# Side-chain recognition between a minibinder and a DUF2513 protein

The target was a DUF2513 domain-containing protein from *Methylovirgula* sp. 4M-Z18.

Target sequence: MNDLDILSNLDIQVLRVFAALLHAQPRTVDLGVEQTHRIKPSRVDPNFDDAFKKSSATLTCLYQHGLISGKLQGPRNEGGAVILGGHLTTRAYAVTLRRYRGTPHTLGDAIRASVASGNEGDMFEVGRMLVDAL

Starting binder: SQEELEQTKFLFPMLQHDYNAAVAAGDQRKIEESKDLYRAGIEIMEDFLPMVKDPDDKKVVRYMIRESKKVLQ

Computed backbone of the complex, before any changes:
Amino acid sequence: MNDLDILSNLDIQVLRVFAALLHAQPRTVDLGVEQTHRIKPSRVDPNFDDAFKKSSATLTCLYQHGLISGKLQGPRNEGGAVILGGHLTTRAYAVTLRRYRGTPHTLGDAIRASVASGNEGDMFEVGRMLVDAL
Amino acid sequence: SQEELEQTKFLFPMLQHDYNAAVAAGDQRKIEESKDLYRAGIEIMEDFLPMVKDPDDKKVVRYMIRESKKVLQ
């Protein structure tokens, strides 16, 4: 799997979004491709068109399934969909408080640690667990 | 840890808000969904309680569990 495939992976996108929201609590976060893919929004680099589409699909899915609240906007002519004032719903937040593998740590702790480390294996593992738990 | 205690304490007002909003709207489906979330929340708090060493913090977690169970009565 190349770097673009890793960045566009659904599990990794969800993982990054959840990490950002957990870090910001109780403040909200405007969510876009920068959160799902770590790409600054720019229309001048066509290599990011696929990332915009995948980010939009992921954010729309999270919003429509009641996992993230806020104001869903787009996609529009200059970029992908965004969620303004994004925050975890009670259902999503409760999932992050579940115990990770029977340890004293929560899934939320694992989410934060995996993203902070940047270790691809850890991020894939935790991202998969998160998506399966949702 | 102290971070995990604060995270758990943050869940409690979220549960209260969802339930109160569902009741205010008179939306029975949302009320039942909120009660399901309360059940999950009680499990989370009960799993956490043995890890809390400070007696005052234990009292807070027990309070949240007790109040959550009242909603389910």

All structures and mutational effects described here were predicted by computer, not measured.

## 1. Leu11→Ala and Phe48→Trp

Computationally, this mutant bound far less favorably than the parent (the best design so far, here the starting binder). Leu11, on the binder's first helix, had packed against the target's Tyr93, Ala94 and Leu97, while Phe48, on the second, only grazed the target's Arg99. No reliable complex emerged. Alanine probably left a hydrophobic gap, but the two mutations could not be separated.

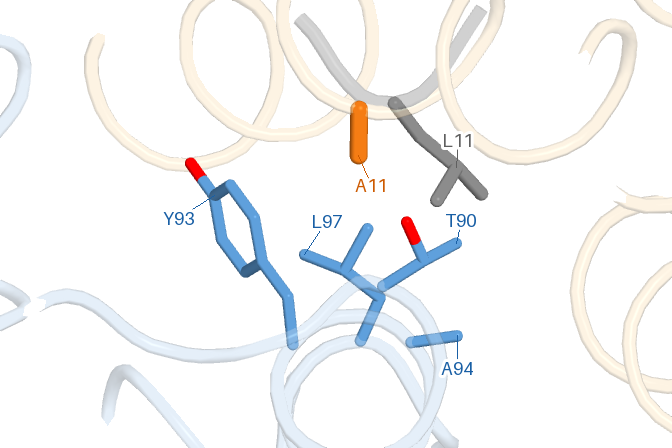
Leu11→Ala near the target's Thr90, Tyr93, Ala94 and Leu97, with the old side chain gray, the new one orange and target residues blue. Dashes in these pictures mark polar contacts in a single prediction; some don't hold up in repeat predictions, and the text doesn't count them.

## 2. Gln7→Phe and Thr8→Leu

The predicted verdict on this pair was strongly detrimental. In the binder's first helix, Gln7 had made a backbone hydrogen bond to the target's Tyr93, and Thr8 had brushed its Leu97. With both polar side chains turned hydrophobic, the binder's placement became uncertain.

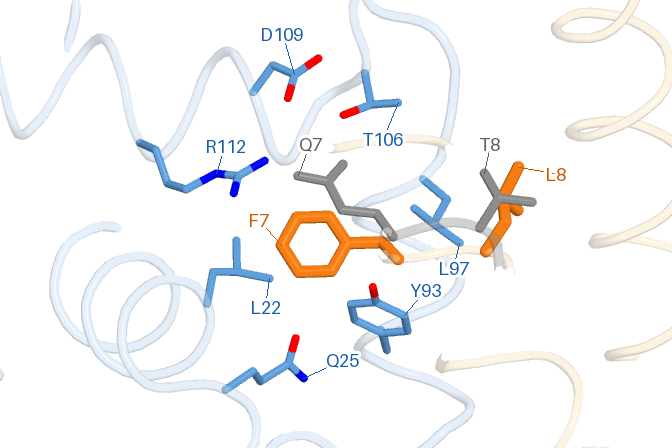
Gln7→Phe and Thr8→Leu with target residues including Tyr93, Leu97 and Asp109.

## 3. Leu37→Ala

Leu37→Ala likely made the binder much looser than the parent. From the second helix, leucine had rested on the target's Thr90 and Arg91, which alanine scarcely reached. New packing elsewhere, of binder Glu4 on target Thr106 and binder Gln7 on target Leu97, apparently could not compensate.

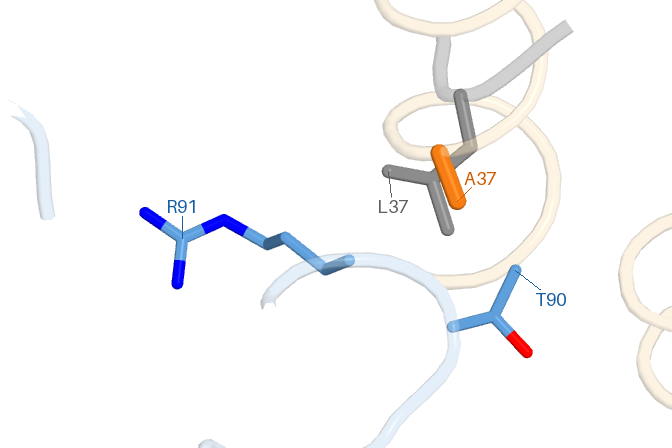
Leu37→Ala beside the target's Thr90 and Arg91.

## 4. Ile44→Val

Relative to the parent, Ile44→Val gave a poorer predicted binder. This second-helix isoleucine had covered the target's Ala94 and Leu97. Valine, one carbon smaller, kept only Leu97, suggesting that isoleucine's extra reach mattered.

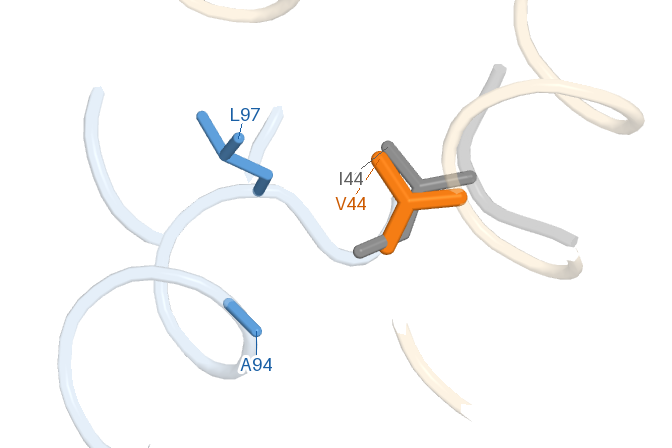
Ile44→Val beside the target's Ala94 and Leu97.

## 5. Gln7→Tyr and Thr8→Trp

In the model, this mutant bound far less well than the parent. Two large rings replaced the binder's small polar residues beside the target's Tyr93 and Leu97, and no dependable arrangement was found. Crowding was plausible, though neither mutation was tested alone.

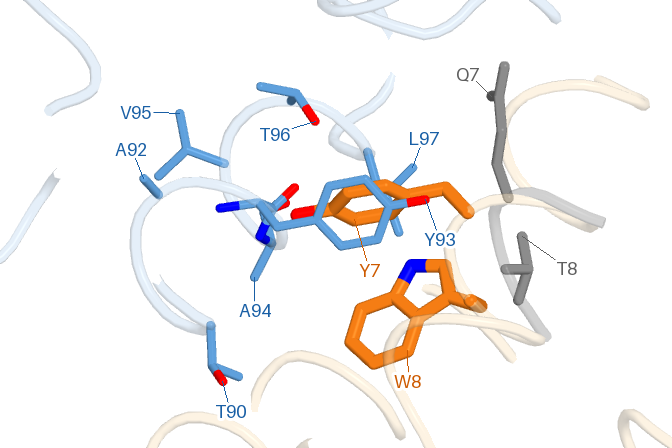
Gln7→Tyr and Thr8→Trp, laid onto the parent's pose, with target residues including Tyr93 and Leu97.

## 6. Phe48→His

Phe48→His was predicted to be highly damaging. The binder gained a smaller, more polar ring and could no longer be placed with confidence. Phenylalanine's marginal contact with the target's Arg99 did not explain so large an effect.

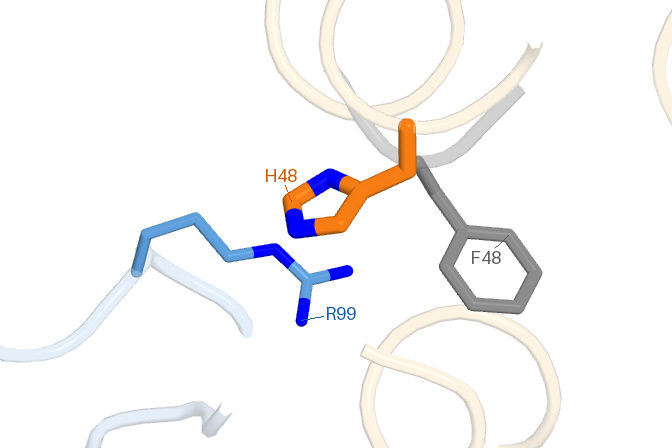
Phe48→His, laid onto the parent's pose, near the target's Arg99.

## 7. Phe48→Tyr

Phe48→Tyr was expected to loosen binding greatly relative to the parent. It added only a hydroxyl to a ring at the fringe of the interface, near the target's Arg99, yet no convincing complex formed. Again the contacts offered no reason.

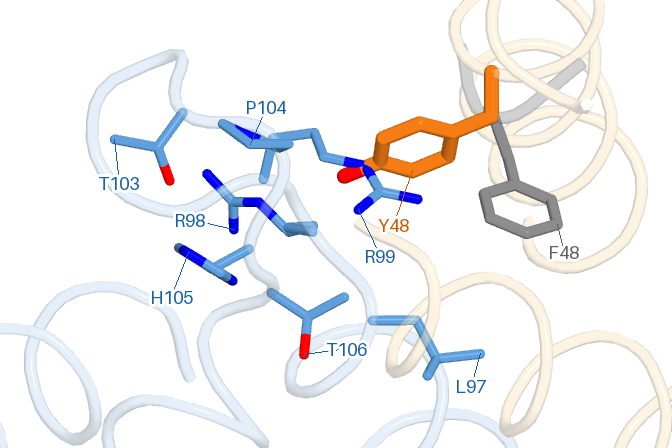
Phe48→Tyr, laid onto the parent's pose, near the target's Leu97, Arg99 and Pro104.

## 8. Gln7→Tyr and Met51→Leu

Against the parent, this pair made a much poorer predicted binder. Met51, on the second helix, had lain against the target's loop residues Arg99 and Pro104, and Gln7 beside its Tyr93. The mutant had no well-defined binding mode. Branched leucine may have fitted the loop badly, but every mutant with a ring at binder position 7 had fared similarly.

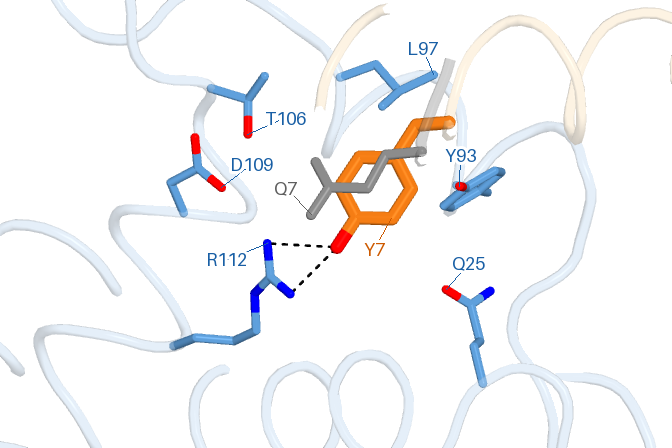
Gln7→Tyr with target residues including Gln25, Tyr93 and Leu97.

## 9. Met14→Arg

The computed binding of Met14→Arg compared very unfavorably with the parent's. This first-helix methionine had packed on the target's Thr90 and Tyr93. Arginine yielded no trustworthy complex, perhaps because burying a charge there cost too much solvation.

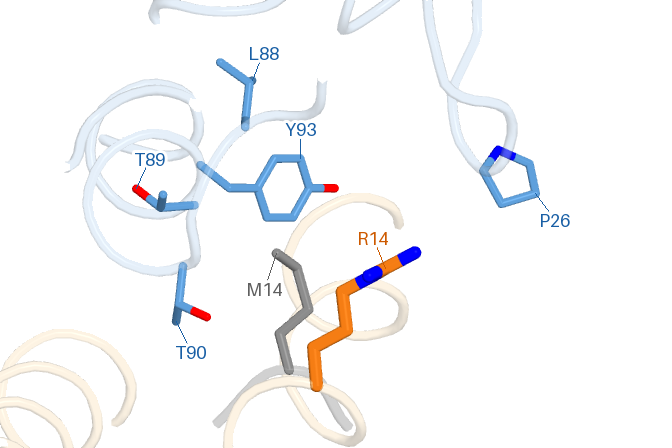
Met14→Arg, laid onto the parent's pose, near the target's Pro26, Thr90 and Tyr93.

## 10. Asp18→Leu

The prediction for Asp18→Leu was severely detrimental. Aspartate, on the first helix, had hydrogen-bonded to the target's Thr90, and the mutant found no settled position. Leucine's side chain cannot form such a bond, so this polar contact may have helped align the binder.

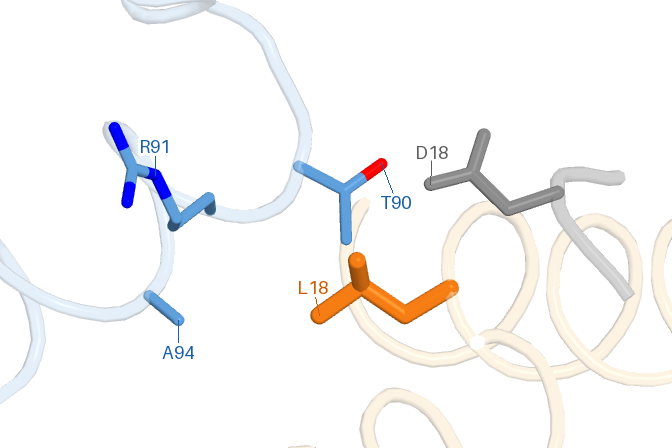
Asp18→Leu, laid onto the parent's pose, near the target's Thr90, Arg91 and Ala94.

## 11. Glu4→Arg

Glu4→Arg likely made the binder tighter, and this mutant became the parent. Early in the first helix, glutamate had formed a salt bridge with the target's Arg99 but also sat near its negative Asp109. Arginine instead hydrogen-bonded to the backbone of the target's Pro104 and packed on its Thr106.

Nearby, binder Gln7 gained packing on target Leu97, and binder Glu3 paired with target Arg112, though it also approached Asp109. Together, the new contacts seemed to outweigh the lost salt bridge.

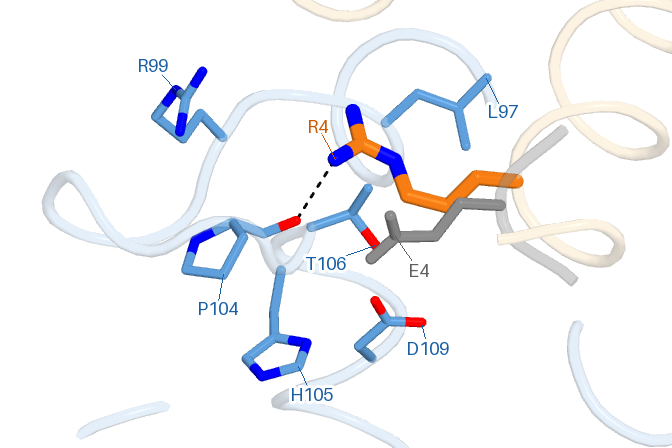
Glu4→Arg with target residues including Arg99, Pro104, Thr106 and Asp109.

## 12. Leu11→Val

Relative to the new parent, Leu11→Val gave a far poorer predicted binder, with no reliable complex. Valine was still hydrophobic, but presumably too short to span the target's Tyr93, Ala94 and Leu97. The earlier alanine mutant fitted the same reading.

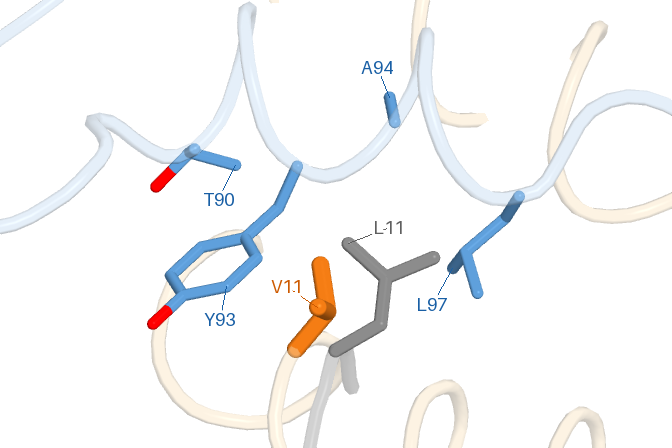
Leu11→Val near the target's Thr90, Tyr93, Ala94 and Leu97.

## 13. Asp47→Glu

Computationally, Asp47→Glu bound less favorably than the parent. This second-helix aspartate had formed a salt bridge with the target's Arg99. Glutamate kept it and added packing on the same arginine, so the contacts did not explain the decline. Ordering a longer, more flexible side chain may have carried a cost.

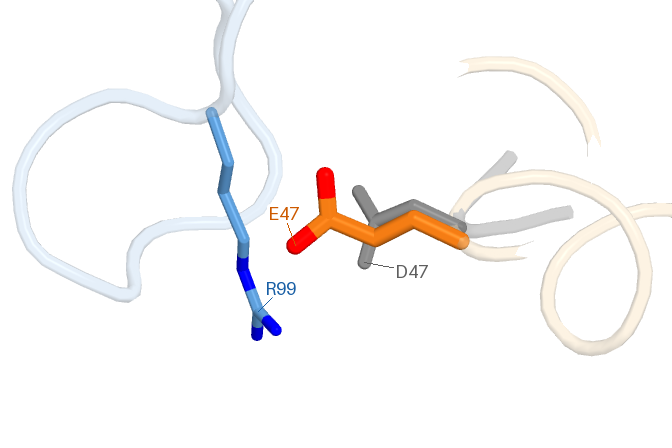
Asp47→Glu beside the target's Arg99.

## 14. Gln7→Thr

Gln7→Thr was judged strongly detrimental in the model, which left the binder's position unresolved. Glutamine had packed on the target's Leu97 while keeping the backbone hydrogen bond to its Tyr93. Threonine, though polar, may have lacked the reach, and its branching near the backbone suits helices poorly.

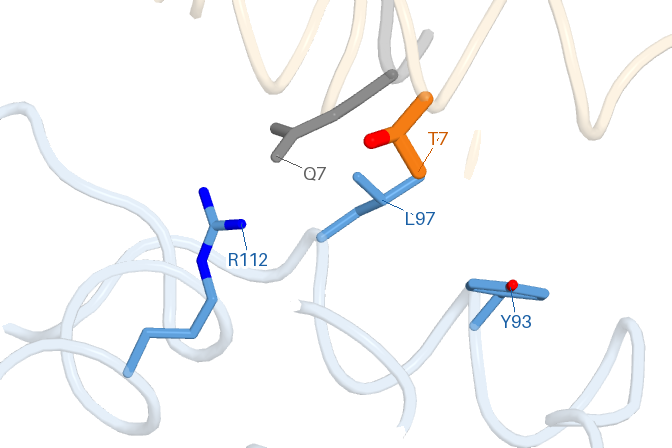
Gln7→Thr near the target's Tyr93, Leu97 and Arg112.

## 15. Phe48→Tyr

Phe48→Tyr was expected to tighten binding relative to the parent, and it was carried forward alongside Arg4. Neither ring made a lasting contact with the target, leaving the gain unexplained. The same mutation had fared far worse in mutant 7, which differed only in having Glu4, so its predicted effect depended on the surrounding sequence.

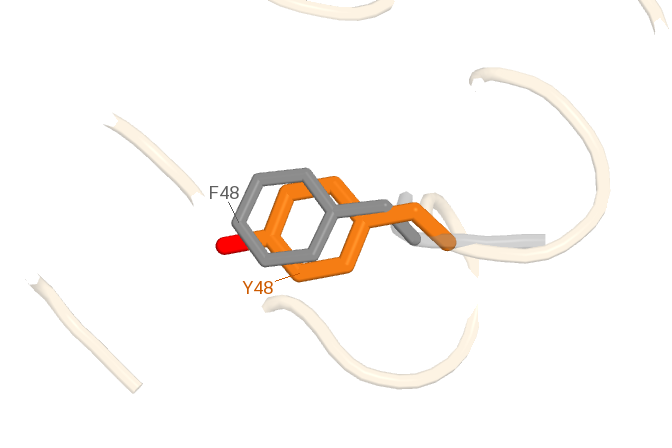
Phe48→Tyr, with no target residue close enough to be drawn.

## 16. Gln7→Arg and Phe10→Met

Relative to the parent, this pair made a better predicted binder, and both mutations were kept. Binder Arg7 retained the backbone hydrogen bond to the target's Tyr93 but lost glutamine's packing on Leu97 and a hydrogen bond to Asp109. It instead hydrogen-bonded to the target's Gln25 and Leu22 backbone, despite lying near the like-charged Arg112.

One helical turn along, binder Met10 still packed on the target's Gln25 and Tyr93 but gave up phenylalanine's contact with its Pro26. Arginine's long reach and hydrogen-bond donors offered a plausible explanation, but neither mutation could be credited alone.

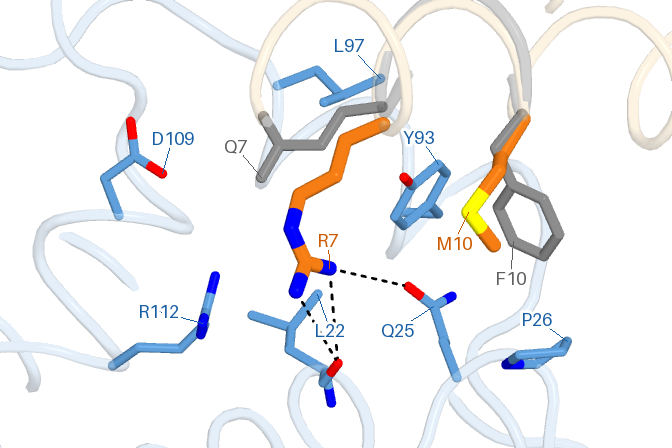
Gln7→Arg and Phe10→Met with target residues including Leu22, Gln25, Pro26, Tyr93 and Arg112.

## The final design and the target's preferences

The best design combined Glu4→Arg, Gln7→Arg, Phe10→Met and Phe48→Tyr. It was predicted to bind far better than the starting binder, with a confidently modelled interface.

Final binder: SQERLERTKMLFPMLQHDYNAAVAAGDQRKIEESKDLYRAGIEIMEDYLPMVKDPDDKKVVRYMIRESKKVLQ

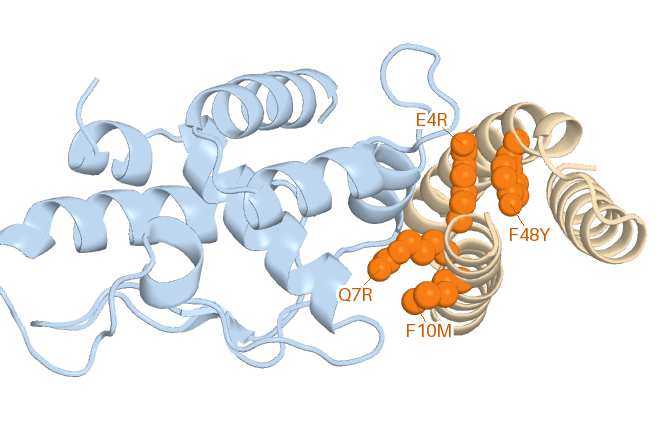
The final complex, with the target pale blue, the binder pale orange and side chains that differ from the start as orange spheres.

The predictions favored full-sized hydrophobic side chains against the target's helical face from Thr90 to Leu97. Binder Leu11, Met14, Leu37 and Ile44 carried this surface, joined by Leu15, which was never varied. Binder Asp18 supplied a hydrogen bond to the target's Thr90.

Around that core, they favored long hydrogen-bond donors: binder Arg4 toward the target's Pro104 backbone, and binder Arg7, tested only with Met10, toward its Leu22 and Gln25. Acidic residues complemented the target's arginines, binder Glu3 meeting Arg112 and binder Asp47 meeting Arg99, while binder Met51 packed on the Arg99–Pro104 loop. Tyrosine at binder position 48 helped only with Arg4 present and offered no general rule.

On the binder, the predictions argued against shortening residues 11, 37 or 44, placing arginine at 14, replacing the polar residue at 18 with leucine, or lengthening Asp47. They also disfavored threonine at 7 and, on the evidence of double mutants alone, aromatic rings there.